A binder for this site on the MDMPI C-terminal domain-containing protein from Streptomyces has to cover a patch of largely nonpolar helical surface while accommodating the charged side chains, histidines and loop backbone around it. The starting design, an 84-residue minibinder, meets that surface with a four-stranded sheet. All structures and binding effects described here are computed, and none has been measured.

Target sequence: MAYPYDPPAGPHLHEMIDLAVRLLPAALAERRRSGLAGPARTLVRAGAPGRSLRLEVEGAGGGHWYVALDSPAALAGPERQVALVALDGVEFCRLVAGHLTPEEAAAGQEGDREAIRDVLHTAASLSHL

Starting binder sequence: MKIFVFEDEDFKIVIIEEGKDVLVFLLKKSNPPKPLQFFSASKKKFEKILNKAKSVRELLKLLAKEAVKLGLITEEEAEEIENQ

Co-folded model of the target and the binder:
């Protein structure tokens, strides 16, 4: 059964992007256990927030998220932001669907280069879950 | 940008056209929604699959099998998707 072509794209894109972004902390943690990403850097001591990467998604379905870099939990905030990645929502969808490599992504990037590389490669790996 | 949504009470499939390819997003409508698989495939292959499918559940199953053929997931993982 097919639905009408060309529905309003924004809400559906946002849902897909949000769900994909929420997978990134756990996927990053798994890549670390497999030796494919750098180690977590937050001290295990209570009271210190882990690092985050701010993901800004432009265009229809966009928004911003803070990707936890030192915990598999999806919850993080701006307090220890070490990096920023900005890209178009369709580019992000191409990345998570394996249709675009991290190197091909036209992303604005600021801050911790290892964190940026690890997050972009983690996003590109989601199609192989 | 051209987007297609195939949806029943349990599943949602979002297709984004990208040139000669499609981006495929499979999710279970639970609370919270559960992403099942993201991947890309040729538009021609997707159209053949769509023409065979008689329901959203069958479309989901055929797309999961395509992900196996593409080497993205195992048959076991595809069965887990199909049995959601």

Each variant is compared with the parent sequence, meaning the best design up to that point, and every change is in the binder.

E18Y replaces a strand 2 glutamate that lies against target R94 and forms a salt bridge with it. The variant is a better predicted binder and becomes the parent sequence. The tyrosine hydrogen-bonds to R94 and rests against target V90, R94 and H99. The ring probably helps by covering more surface while keeping a polar link to the arginine.

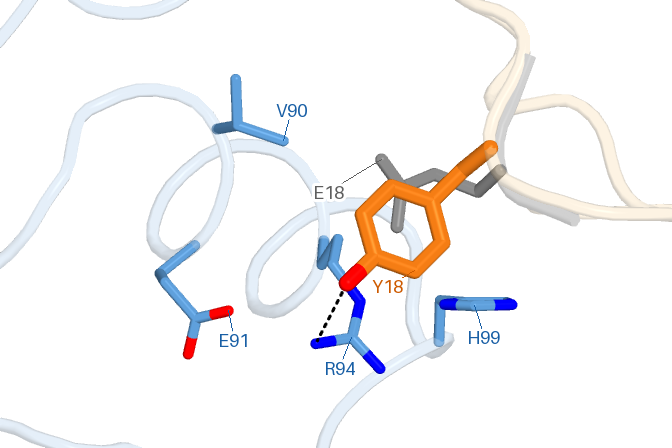
E18Y beside target V90, E91, R94 and H99, with the old side chain in gray, the new one in orange and target residues in blue. The close-ups each come from a single predicted structure, whose polar contacts are dashed; the text goes by what most predictions agree on, which may be fewer bonds.

F4Y adds a hydroxyl to a strand 1 phenylalanine that touches P4 in the target's N-terminal loop. Predicted binding is about the same, and the parent sequence stays. The tyrosine meets the same proline, so the hydroxyl appears to add little.

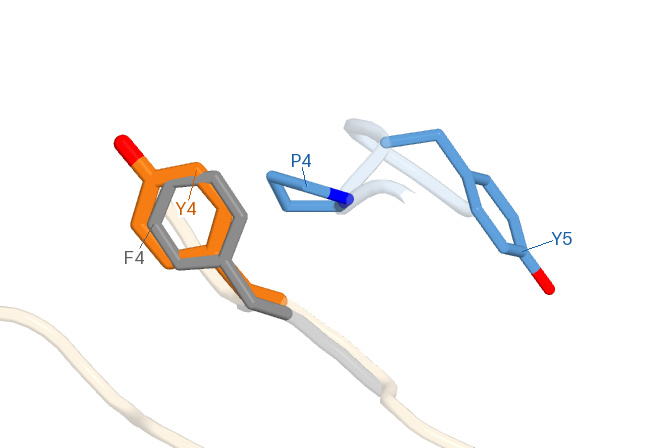
F4Y with target P4 and Y5.

L23K puts a lysine on strand 3, where the binder's leucine nestles among target C93, R94, A97 and H99. This variant ranks far lower. The calculation cannot place it on the target reliably. A likely cause is the cost of burying a positive charge in a spot suited to hydrocarbon, close to an arginine.

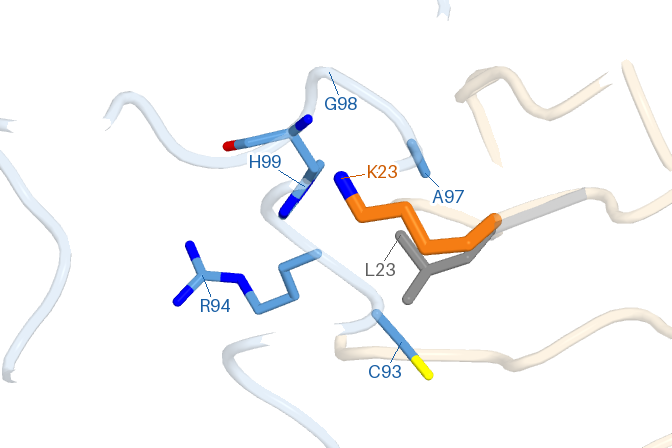
L23K laid onto the parent's pose, with target C93, R94, A97, G98 and H99.

F38L changes a strand 4 residue whose ring spans target A20, L23, V96 and L126. Predicted binding is much weaker. Leucine still reaches target V96 and L126 but loses the other side of this nonpolar patch, which suggests that the position needs size and reach as well as hydrophobicity.

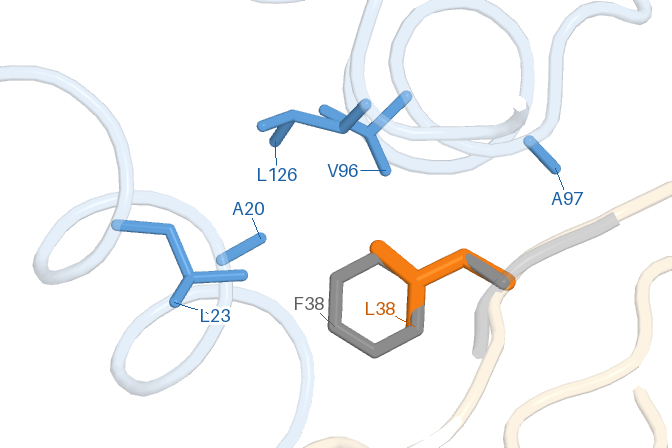
F38L among target A20, L23, V96, A97 and L126.

On strand 2, K12Y replaces a lysine that hydrogen-bonds to target H12 and pairs with the charge of target E15. The change is strongly disfavored by the calculation, which finds no dependable bound arrangement. Tyrosine cannot form the salt bridge, and its rigid ring may also fit this polar edge poorly.

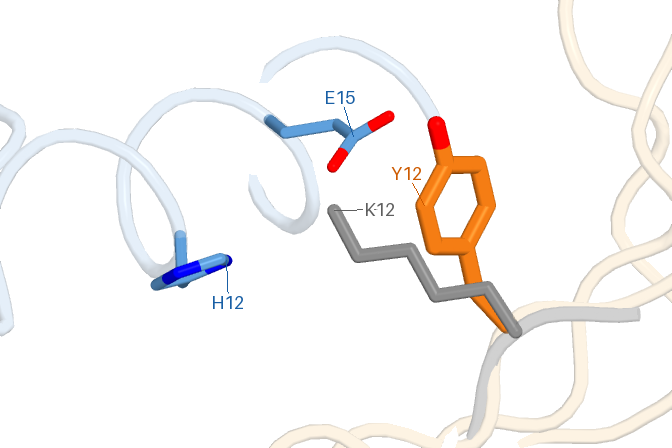
K12Y superimposed on the parent's pose, next to target H12 and E15.

L23V shortens the binder leucine that contacts target C93, R94, A97 and H99. The variant is a poorer predicted binder. Valine retains only R94 and A97. Elsewhere, binder Y18 loses target H99, binder F38 loses target L126, and binder S40 loses a hydrogen bond to the backbone of target A97, although binder L72 gains a contact with target S127. The shorter, branched side chain seems to alter how the whole sheet sits.

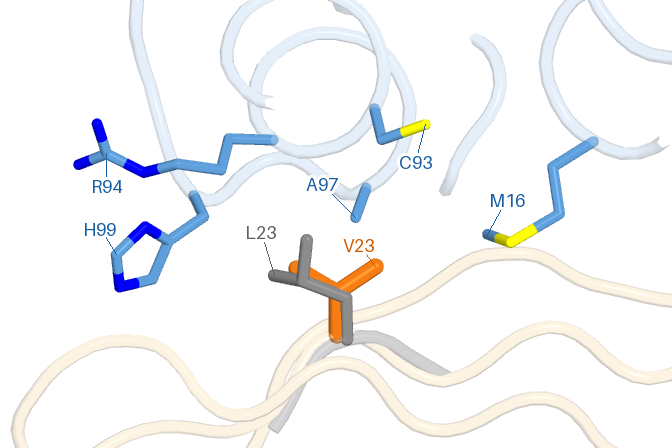
L23V with target M16, C93, R94, A97 and H99.

D8M replaces a binder loop aspartate that has no consistent contact with the target. It ranks far lower, and the variant's position on the target is uncertain. Interface contacts do not explain this result. Aspartate often stabilizes turns, so an effect on the binder's own shape is possible.

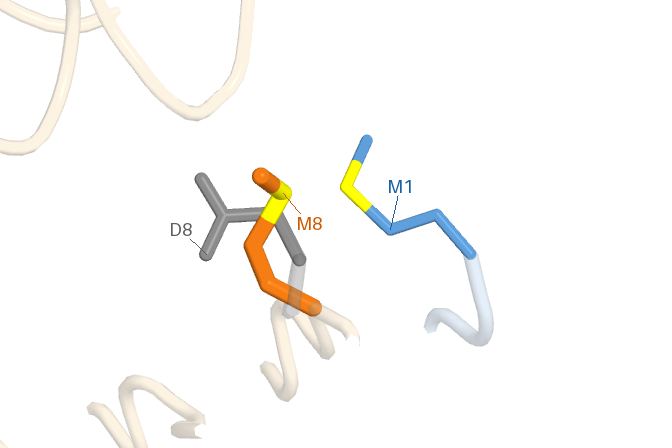
D8M and target M1.

V56L enlarges a residue in the binder's helix 2 that only grazes target M1. Predicted binding is weaker. Leucine is just as marginal a contact, and binder L27 loses touch with target L19. The extra bulk may shift the binder's internal packing, an indirect effect that the contacts cannot confirm.

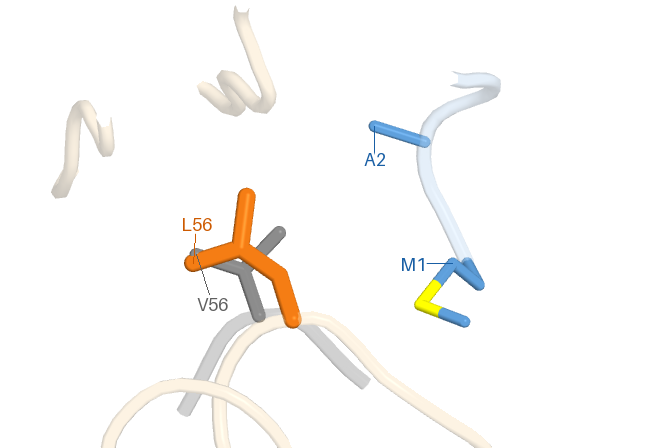
V56L near target M1 and A2.

V5W introduces a large ring on strand 1, where valine sits against target Y5 and H12. The calculation disfavors it. Tryptophan keeps both neighbors, adds target P7 and hydrogen-bonds to H12, so the contacts alone do not account for the loss. Making room for the ring may carry a cost at the target's N-terminal loop.

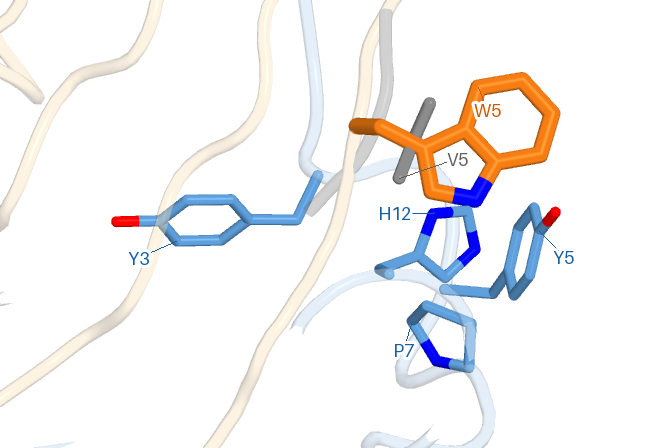
V5W with target Y3, Y5, P7 and H12.

F4L swaps the binder ring next to target P4 for an aliphatic side chain. The ranking is essentially unchanged, and the change is not carried forward. Leucine only brushes target P4 and Y5, implying that close packing here contributes little.

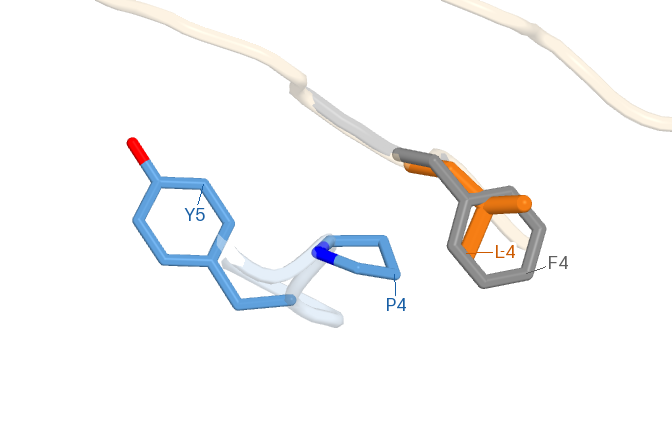
F4L alongside target P4 and Y5.

P35Y replaces a strand 4 proline that lies on target L19 and L23. The result is a poorer predicted binder. Tyrosine maintains those contacts and adds a hydrogen bond to the backbone of target L126, leaving no obvious loss at the interface. Proline's compact shape or its restraint on the backbone may be worth more than the new bond.

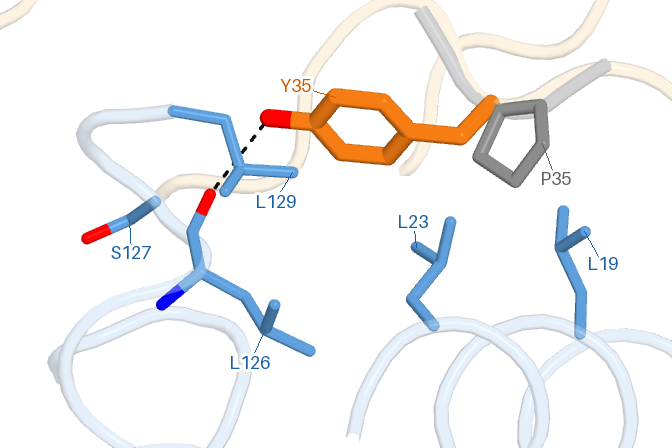
P35Y with target L19, L23, L126, S127 and L129.

F4S puts a small polar residue in place of the binder phenylalanine that meets target P4. Predicted binding holds roughly level, and the parent sequence is retained. Serine makes only glancing contact with target P4 and Y5, while binder V5 picks up target P7. With tyrosine, leucine and serine all tolerated, this position appears to matter little.

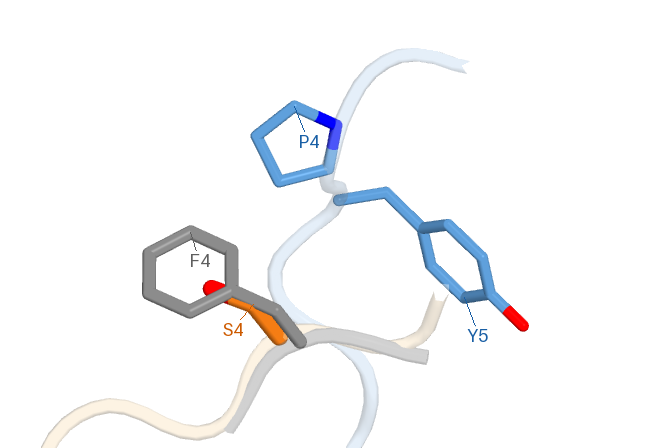
F4S beside target P4 and Y5.

F38V places a short, branched side chain where the binder's ring covers target A20, L23, V96 and L126. This is a far poorer predicted binder, and no trustworthy complex emerges. As with leucine, the likely problem is that a smaller residue leaves the nonpolar patch underfilled.

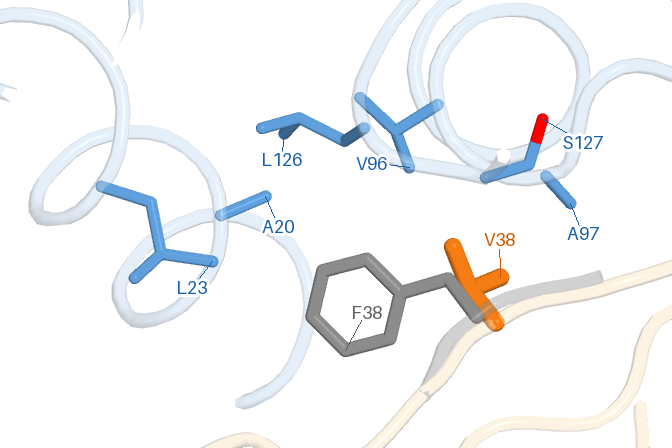
F38V overlaid on the parent's pose, with target A20, L23, V96, A97, L126 and S127.

V5Y changes the binder valine that touches target Y5 and H12. Predicted binding is much weaker. The tyrosine contacts the same residues, but across the sheet binder S40 loses a hydrogen bond to the backbone of target A97. A bulky ring at one edge may tilt the binder enough to loosen the other.

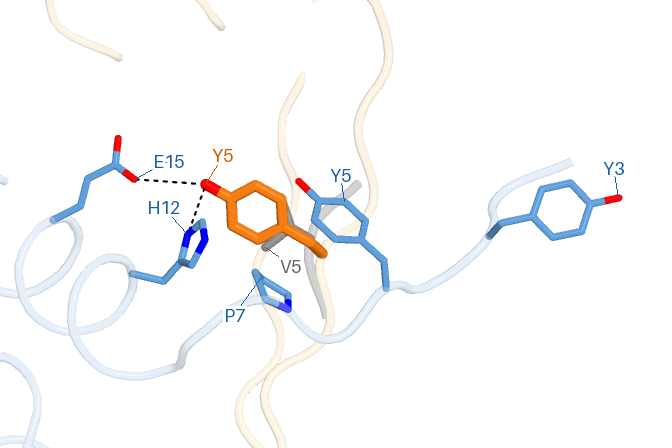
V5Y with target Y3, Y5, P7, H12 and E15.

I16T makes a strand 2 residue smaller and more polar at the point where it presses against target C93. The variant ranks far below the parent sequence. Threonine loses C93 and scarcely reaches target L13, and a hydrogen bond from binder S40 to the target A97 backbone again disappears. This central spot probably needs a full-sized nonpolar side chain, though the change does not separate size from polarity.

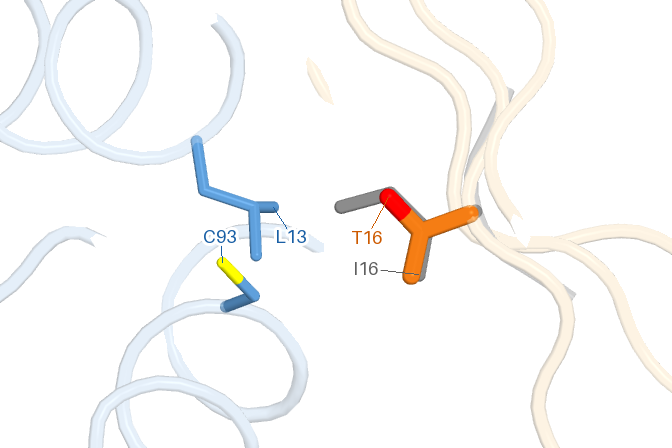
I16T with target L13 and C93.

L27V trims a strand 3 leucine that contacts target L19 in the parent sequence. The calculation favors this change, and it joins E18Y in the new parent sequence. Valine touches both M16 and L19 of the target. Its compact, beta-branched shape suits a strand and may let the sheet settle more closely on the helix.

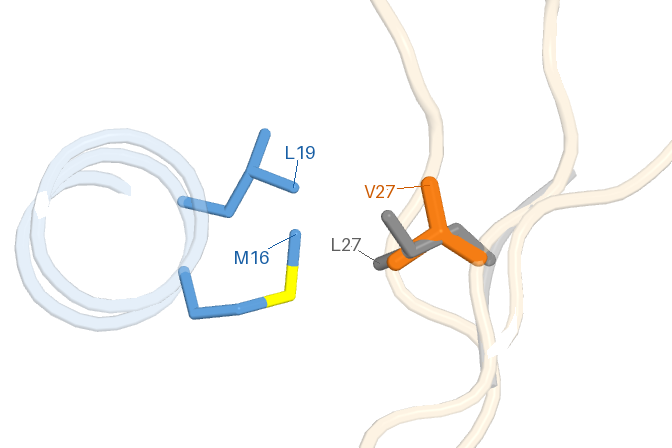
L27V against target M16 and L19.

Q37K replaces a strand 4 glutamine that hydrogen-bonds to the backbone of target S127. The variant ranks about level with the parent sequence and is not kept. Lysine lies along S127 and hydrogen-bonds to the backbones of target S127 and L129, while binder M1 gains target L13. These extra polar contacts may offer little because water competes for them at the target's chain end.

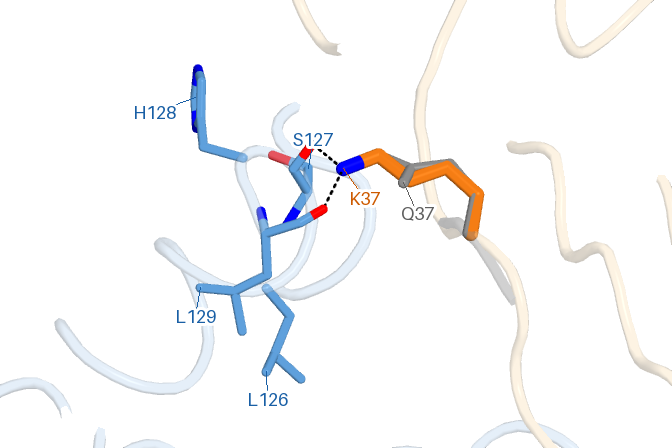
Q37K with target L126, S127, H128 and L129.

V5F puts a wholly nonpolar ring in place of the binder valine beside target Y5 and H12. It ranks lower. Phenylalanine keeps H12 but loses Y5. Since tryptophan and tyrosine are also disfavored, bulk or the loss of valine's branched shape is a likelier cause than ring polarity.

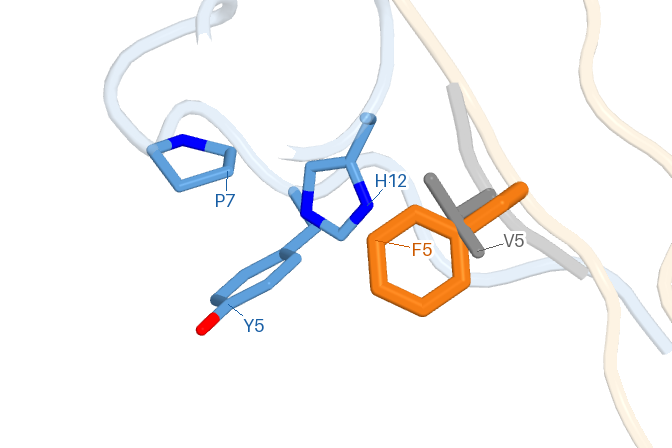
V5F near target Y5, P7 and H12.

L23A cuts the binder leucine among target C93, R94, A97 and H99 back to a methyl group. Predicted binding is weaker. Alanine only just reaches C93 and A97. Binder Y18 also loses its contacts with target V90 and H99 and its hydrogen bond to target R94, although binder S40 gains packing against target A97. The leucine seems both to fill its own site and to support the neighboring tyrosine's contacts.

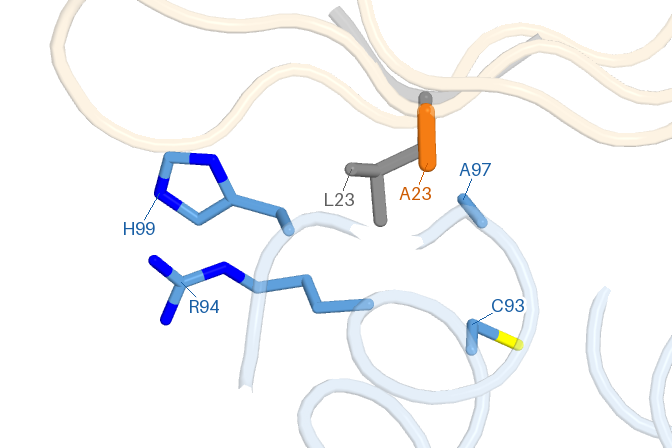
L23A with target C93, R94, A97 and H99.

The best design overall carries E18Y and L27V. It is a far better predicted binder than the starting design, and its interface is modelled with confidence.

Final binder sequence: MKIFVFEDEDFKIVIIEYGKDVLVFLVKKSNPPKPLQFFSASKKKFEKILNKAKSVRELLKLLAKEAVKLGLITEEEAEEIENQ

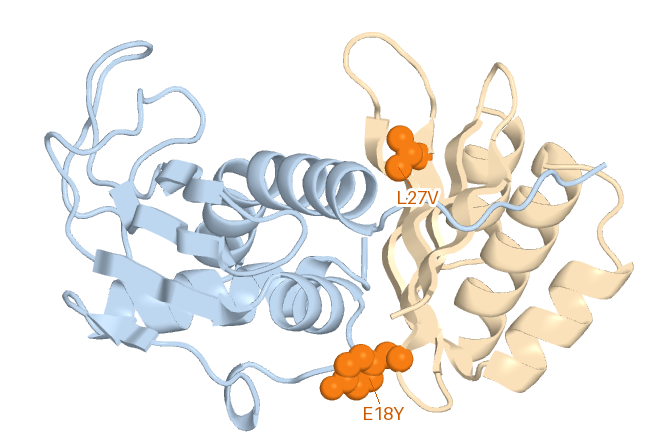
The final complex, with the target in pale blue, the binder in pale orange and the side chains changed by E18Y and L27V as orange spheres.

For this target, the predictions favor a sheet with a closely fitted nonpolar center. Binder F38 supplies a large ring across target A20, L23, V96 and L126. Binder I16 and L23 supply full-sized aliphatic side chains around target C93, and a compact valine at binder position 27 suits target M16 and L19. Binder V14 and F25 also lie in this center, though no variant tests them.

Around the edge, the calculation prefers a tyrosine at binder position 18 that both packs against and hydrogen-bonds to target R94, and a lysine at position 12 facing target H12 and E15. Hydrogen bonding between binder S40 and the backbone of target A97 looks worth preserving, since several lower-ranked variants lose a bond there. Binder positions 4 and 37 tolerate the changes tried.

The predictions argue against shrinking binder positions 16, 23 or 38, adding polarity at 16 or charge at 23, and placing aromatic rings at 5, 12 or 35, even where a ring adds contacts. They also favor keeping binder D8 and V56, despite how little either touches the target.